Target, a heavy-metal-associated domain-containing protein from Bacillus: MDESKLQTGVIKVGGMVTQHDADKVLRALHEVWGVRGAHISLNDSEAIFSYDEKAASYHDFQQAIADIGFKIDQKEGSRDIKS

Starting nanobody (VHH): EVQLLESGGGLVQAGDSLRLSCAASGRTSSIKGMGWFRQAPGKEREFVAAIRLSSGTKYYADSVKGRFTISRDNAKNTVYLQMNSLKPEDTAIYYCAATTNLGNNSPFDADGYDYWGQGTQVTVSS

Co-folded model of the target and the binder:
Amino acid sequence: MDESKLQTGVIKVGGMVTQHDADKVLRALHEVWGVRGAHISLNDSEAIFSYDEKAASYHDFQQAIADIGFKIDQKEGSRDIKS
Amino acid sequence: EVQLLESGGGLVQAGDSLRLSCAASGRTSSIKGMGWFRQAPGKEREFVAAIRLSSGTKYYADSVKGRFTISRDNAKNTVYLQMNSLKPEDTAIYYCAATTNLGNNSPFDADGYDYWGQGTQVTVSS
Repeated sequence: MDESKLQTGVIKVGGMVTQHDADKVLRALHEVWGVRGAHISLNDSEAIFSYDEKAASYHDFQQAIADIGFKIDQKEGSRDIKS
Repeated sequence: EVQLLESGGGLVQAGDSLRLSCAASGRTSSIKGMGWFRQAPGKEREFVAAIRLSSGTKYYADSVKGRFTISRDNAKNTVYLQMNSLKPEDTAIYYCAATTNLGNNSPFDADGYDYWGQGTQVTVSS
């Protein structure tokens, strides 16, 4: 049986410099249906999250962050292939 | 408070189509997701379909993928379940559900939904 459907995503978040910025981004990540955990690394300007891949995609998190006004890279989320 | 009212159930023959509606009323601005579950006699309630209202992202149980379509009317706080190519095994009470909280939650888990309708019976004869 498949035990783990969790995926991990990392998004570089532009304009996130204060803890208040990080709190806003964290709230946005928790608005994605299927999120299982999230945290922010201010030092790396990154949003790190885990999610049920049957319920959410990397693009859902990109959209959630962009919708609250922070810049995101147009990275190929779950790609780690070719290039 | 949020109230959910299902409609559109009935008796049909295998192969037929049927469209269920779920109208939300009350403090609907708090609703973040809506879904459909069904329960057949002697079985546990099972996930059918769901939609995240902000993005329009849709979710389907494997057993209905390709046959059922969930959609929403943005202006009326109503979601629909279009059920095509109905089979006898689709016979169940169909429940509309809504959640105000998406965090640490899942569209597939009935326990994650805060509001439920009364259910509408769908019966598919062979």

The site on the target spans H30 and E31 in a helix, the loop from V32 to V35, strand residues R36 and D52, and loop residues K54 and A55. Numbering runs sequentially along each chain, not by an antibody scheme. Every structure and binding outcome here is computed, not measured.

### Variant 1: P107A

Q: The starting nanobody has no reliable pose, so P107 in its CDR3 has no known partner. Suppose P107A were present. Would predicted binding be poorer?

A: Yes, poorer. The pose stays unresolved, so contacts cannot explain the drop. The starting design stands.

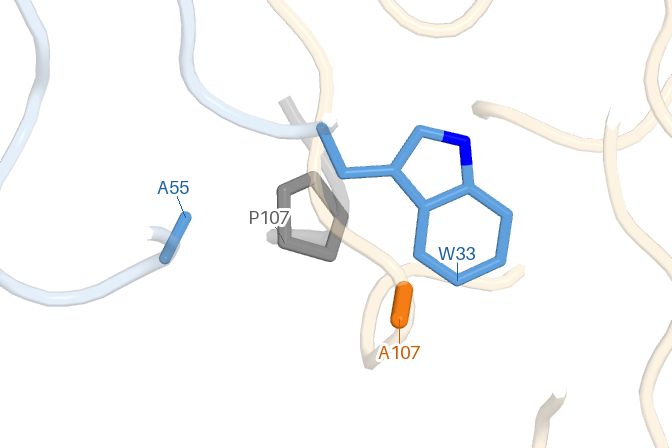
P107A near target W33 and A55, with the old side chain gray, the new one orange and target residues blue. The close-ups each come from a single predicted structure, whose polar contacts are dashed; the discussion ignores those that don't recur across predictions.

### Variant 2: L102P/N104V

Q: Neither of these CDR3 residues has defined contacts yet. Should I prioritize L102P/N104V?

A: No, predicted binding falls, and the pose remains uncertain. Proline and valine both restrict the backbone, perhaps to unhelpful shapes.

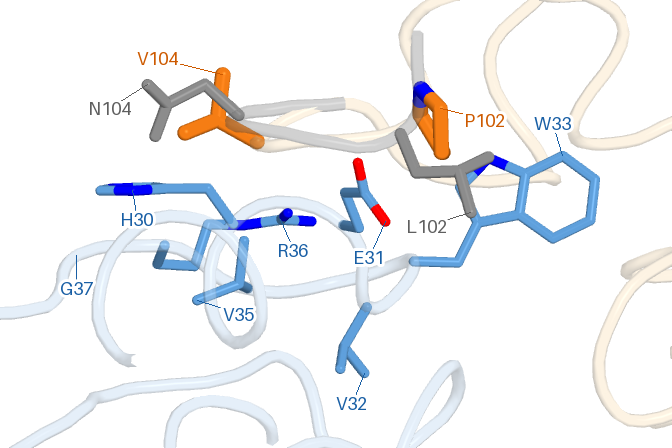
L102P/N104V near target H30 to W33 and V35 to G37.

### Variant 3: G103A

Q: G103, also in CDR3, has no established contacts. I need a binder at least as good as the starting design. Does G103A clear that bar?

A: Yes, it is predicted to surpass it, and becomes the best design so far. A pose emerges, with A103 grazing target H30 and V35. Such light contact suggests that the methyl group helps mainly by limiting the loop's flexibility.

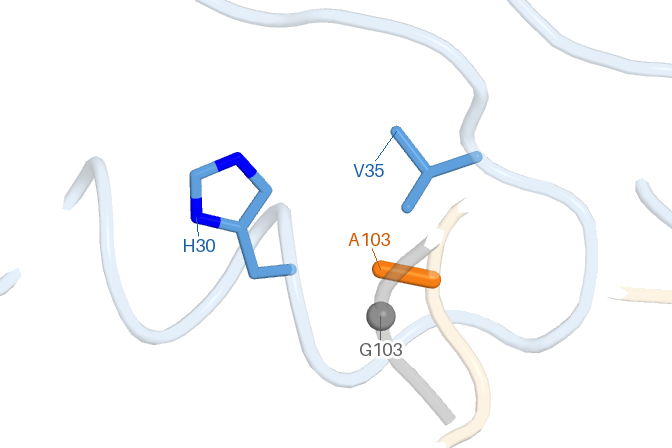
G103A beside target H30 and V35.

### Variant 4: T100E/N105G

Q: In CDR3, T100 has no lasting target contact, while N105 makes a backbone hydrogen bond to target R36. Would T100E/N105G make a poorer binder?

A: Yes, by prediction, and the pose becomes unreliable. Glycine may loosen the loop, though the added charge could also contribute.

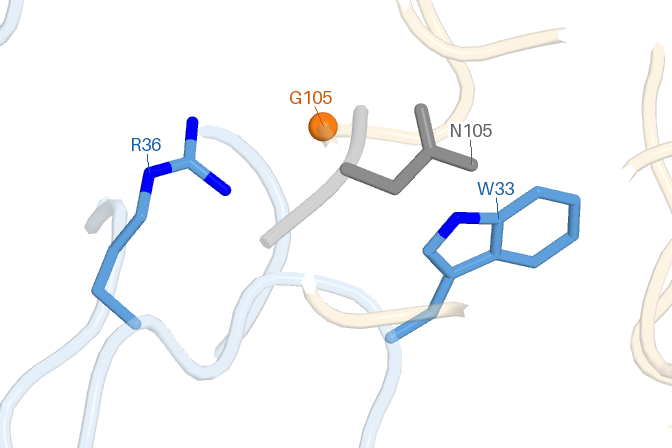
N105G near target W33 and R36.

### Variant 5: L102A/N104F

Q: Binder L102 rests against target W33, and N104 against R36. Their backbones hydrogen-bond with those of target G34 and V35, respectively. Is L102A/N104F worth prioritizing?

A: No, predicted binding falls sharply, with no dependable pose. Alanine offers W33 less hydrophobic surface, and phenylalanine may crowd the paired backbones.

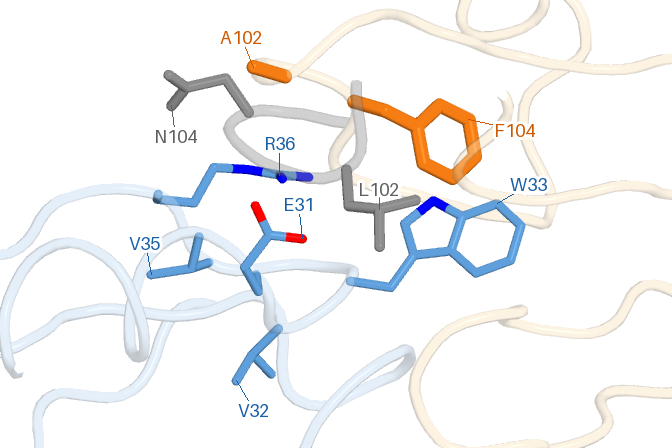
L102A/N104F laid onto the earlier design's pose, near target E31 to W33, V35 and R36.

### Variant 6: N105L/P107F

Q: Binder N105 bonds to target R36 through the backbone, and P107 sits against target W33 and A55. Does N105L/P107F at least match the best design so far?

A: No, it is predicted to fall far short, and no clear placement survives. Proline's compact, rigid ring may fit where phenylalanine cannot, but the leucine is untested alone.

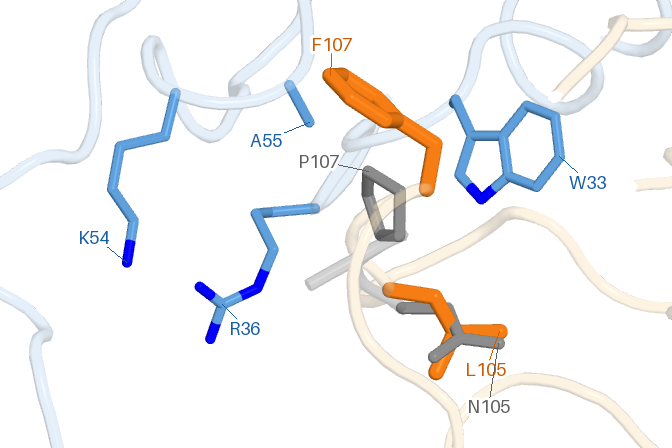
N105L/P107F near target W33, R36, K54 and A55.

### Variant 7: L102N/P107T

Q: Binder L102 and P107 both lean on target W33, and also reach G34 and A55, respectively. With L102N/P107T, would binding be poorer?

A: Yes, far poorer in the model, with an uncertain pose. Polar side chains probably make poor cover for the tryptophan's broad ring.

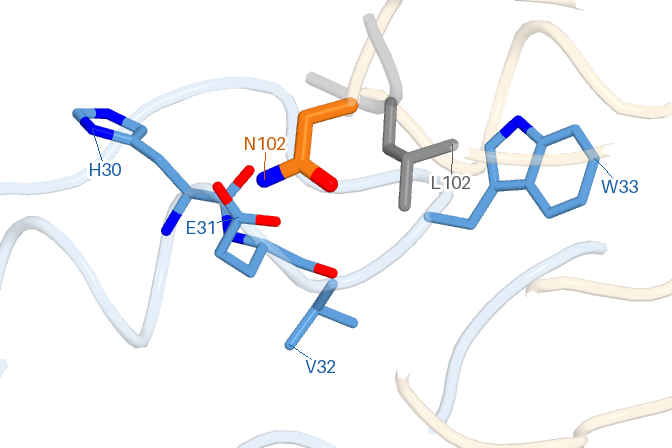
L102N laid onto the earlier design's pose, near target H30 to W33.

### Variant 8: R52K/N105Y

Q: R52 in CDR2 hydrogen-bonds to the backbone of target E31 and lies against W33. Binder N105 has its backbone bond to target R36. Should I prioritize R52K/N105Y?

A: Yes, predicted binding rises greatly, making this the best design so far. K52 keeps arginine's contacts, while Y105 bonds backbone to backbone with target G34. Binder S106 gains hydrogen bonds to target R36 and D52, and binder D109 gains a salt bridge to R36. Binder N104 and F108 lose their packing on target R36 and A55, respectively. CDR3 seems to settle into a better polar network, though neither substitution can take sole credit.

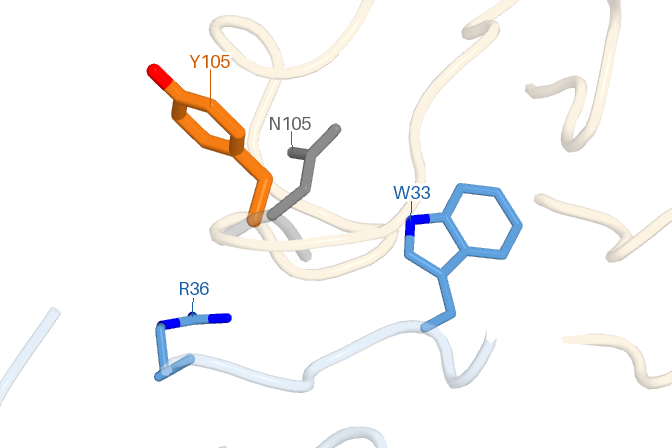
N105Y near target W33 and R36.

### Variant 9: K32I/I51L

Q: K32 in CDR1 packs against target E31 and forms a salt bridge with it, while I51 in CDR2 just brushes target W33. Does K32I/I51L hold level with the best design so far?

A: No, it falls far below in the prediction, without a trustworthy pose. Isoleucine cannot pair with glutamate's charge, a likely cost, although I51L may also disturb CDR2.

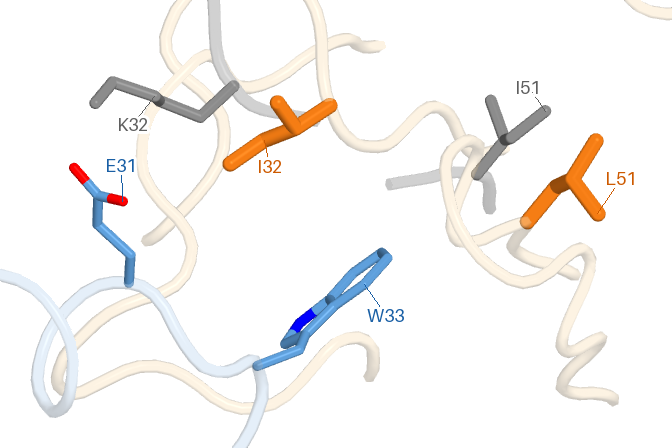
K32I/I51L near target E31 and W33.

### Variant 10: K52I/L102I

Q: Binder K52 hydrogen-bonds to target E31's backbone and touches W33, while L102 nestles against both. Suppose K52I/L102I were present. Would binding suffer?

A: Yes, predicted binding is much poorer, and the placement is unclear. I52 has no side-chain hydrogen bond donor, and I102 branches nearer the backbone than leucine does. Either could spoil the fit.

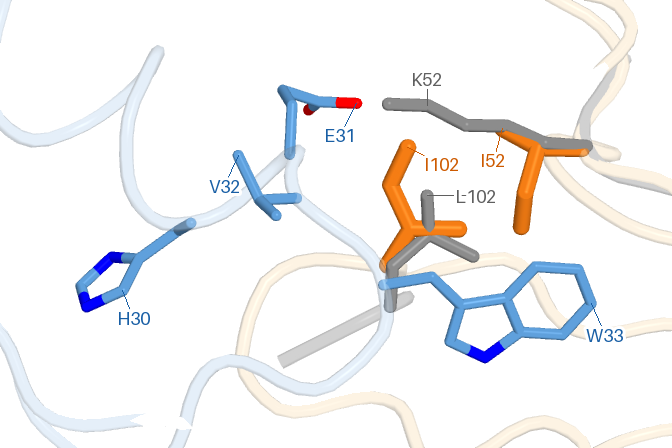
K52I/L102I laid onto the earlier design's pose, near target H30 to W33.

### Variant 11: K52R/Y105G

Q: Binder K52 contacts target E31 and W33, and Y105 pairs its backbone with target G34. Should K52R/Y105G be a priority?

A: No, computed binding drops steeply and the pose is lost. This sequence differs from variant 3, which has a pose, only by glycine at 105. That points to the glycine, probably through excess flexibility.

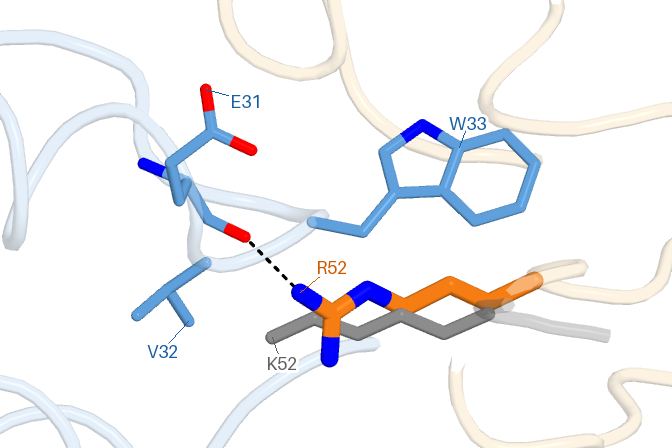
K52R near target E31, V32 and W33.

### Variant 12: D109N

Q: D109 in CDR3 forms the salt bridge with target R36. I need to at least equal the best design so far. Does D109N do that?

A: No, it is predicted to fall far short. N109 finds no lasting partner, and binder Y105 loses its bond to target G34, although F108 regains target A55. Asparagine is nearly aspartate's shape, so the negative charge is probably what matters.

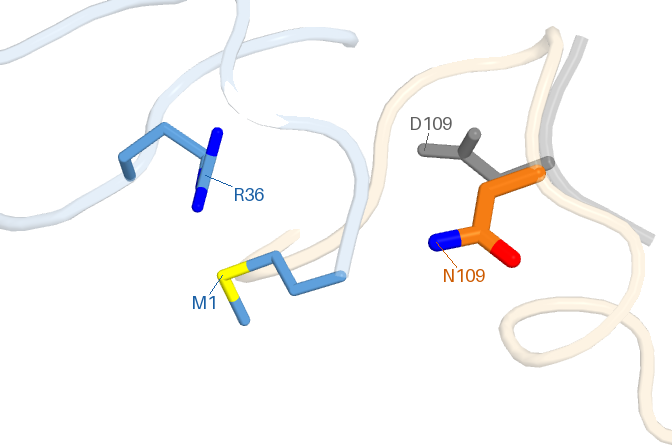
D109N with target M1 and R36.

### Variant 13: Y59P/P107N

Q: Y59 in CDR2 lies against target W33, and binder P107 against target W33 and A55. Would Y59P/P107N make a poorer binder?

A: Yes, a much poorer one by prediction, with no settled pose. Both substitutions remove a ring that touches W33, and proline may also distort the strand at 59.

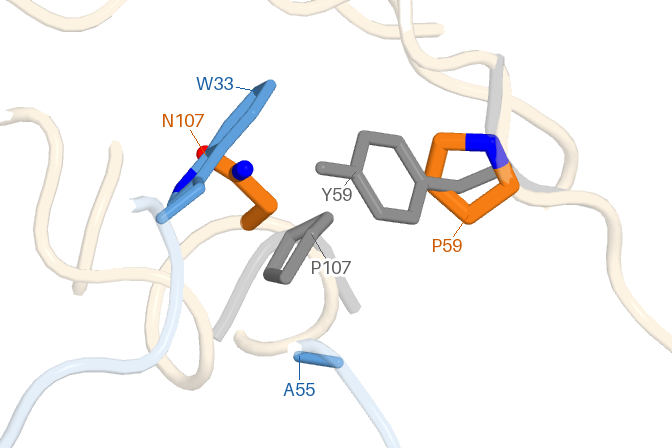
Y59P/P107N laid onto the earlier design's pose, near target W33 and A55.

### Variant 14: K52E/N104D

Q: Binder K52 touches target W33 and bonds to E31's backbone, while N104 pairs with target V35's backbone. Should I prioritize K52E/N104D?

A: No, expected binding falls a long way, and the pose is unresolved. Glutamate at 52 cannot donate lysine's hydrogen bond and may repel target E31. The aspartate's share is unknown.

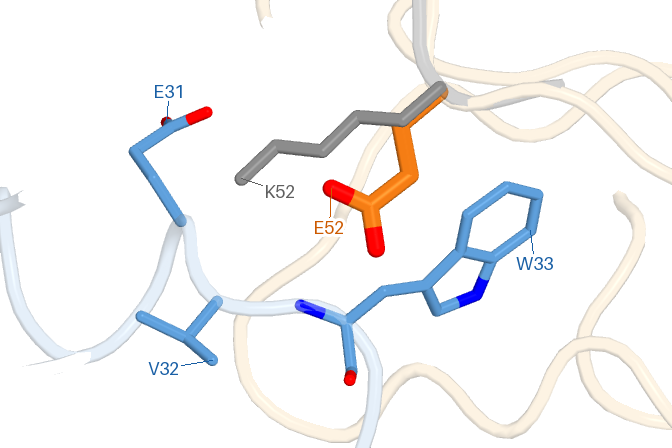
K52E laid onto the earlier design's pose, near target E31, V32 and W33.

### Variant 15: L102I/N104R

Q: Binder L102 sits against target E31 and W33, and N104 has its backbone bond with target V35. Does L102I/N104R reach the level of the best design so far?

A: No, the prediction puts it far behind, with no reliable placement. Isoleucine may fit poorly, or arginine may be repelled by target R36.

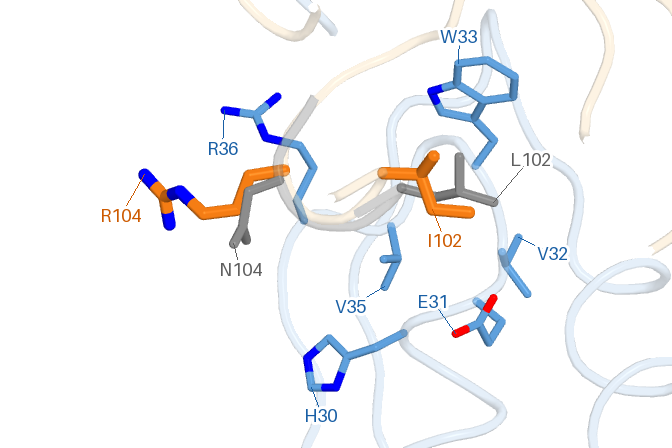
L102I/N104R near target H30 to W33, V35 and R36.

### Variant 16: N101Q/F108W

Q: In CDR3, N101 makes no persistent target contact, and F108 rests on target M1 and K54. Suppose N101Q/F108W were present. Would binding be poorer?

A: No, it is predicted to be better, and this becomes the best design so far. Q101 still has no regular partner, W108 covers target K54 and A55, and binder T99 loses contact with target W33. The larger ring plausibly suits alanine's methyl group and lysine's hydrocarbon stem, but an indirect effect of Q101 remains possible.

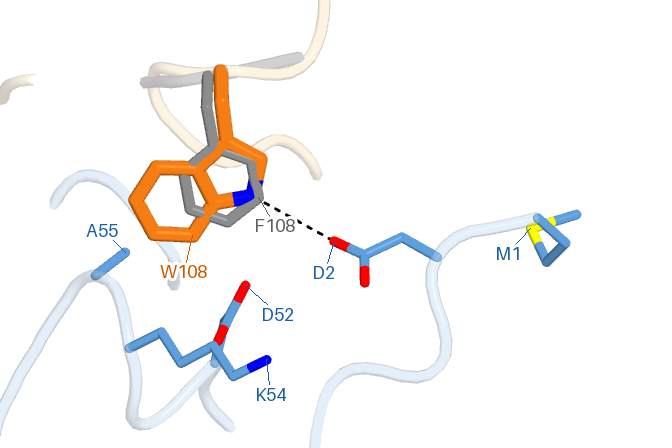
F108W near target M1, D2, D52, K54 and A55.

### Variant 17: L102I/Y105V

Q: Binder L102 touches target W33, while Y105 makes backbone hydrogen bonds with target G34 and R36. Should I prioritize L102I/Y105V?

A: No, predicted binding falls heavily, leaving no clear pose. Both new side chains branch near the backbone and may distort this stretch. Every L102I variant fares badly, but each carries a second substitution.

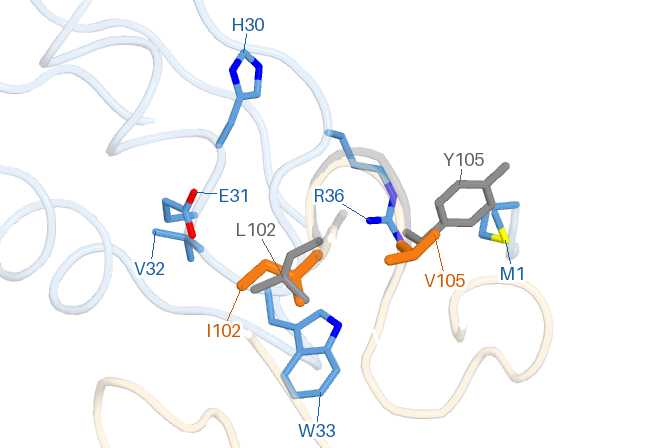
L102I/Y105V near target M1, H30 to W33 and R36.

### The resulting design

The overall best is variant 16, which carries R52K/N101Q/G103A/N105Y/F108W. It is predicted to bind far better than the starting nanobody, with moderate confidence in its interface.

Final sequence: EVQLLESGGGLVQAGDSLRLSCAASGRTSSIKGMGWFRQAPGKEREFVAAIKLSSGTKYYADSVKGRFTISRDNAKNTVYLQMNSLKPEDTAIYYCAATTQLANYSPWDADGYDYWGQGTQVTVSS

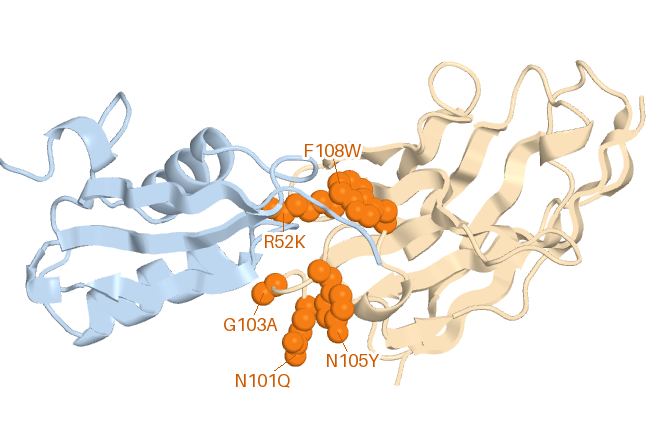
The final complex, with the target pale blue, the binder pale orange and side chains that differ from the start as orange spheres.

### What this target wants

The predictions favor surrounding target W33 with hydrocarbon and aromatic surface, supplied by binder A50, Y59, L102, P107, Y113 and the stem of K52. Beside it, target E31 suits positive partners: binder K32 for its side chain and K52 for its backbone. Target R36 suits an acid at binder 109, while binder S106 offers a hydroxyl to both R36 and target D52.

In CDR3, the favored arrangement has alanine at 103 against target H30, N104 and Y105 pairing with the backbone of target V35 and G34, and a large aromatic at 108 over target K54 and A55.

The clearest things the predictions warn against are neutralizing binder D109 and placing glycine at 103 or 105. They also disfavor removing the positive charge at 32 or 52 and replacing Y59, L102, N104 or P107, though that evidence comes mostly from paired substitutions.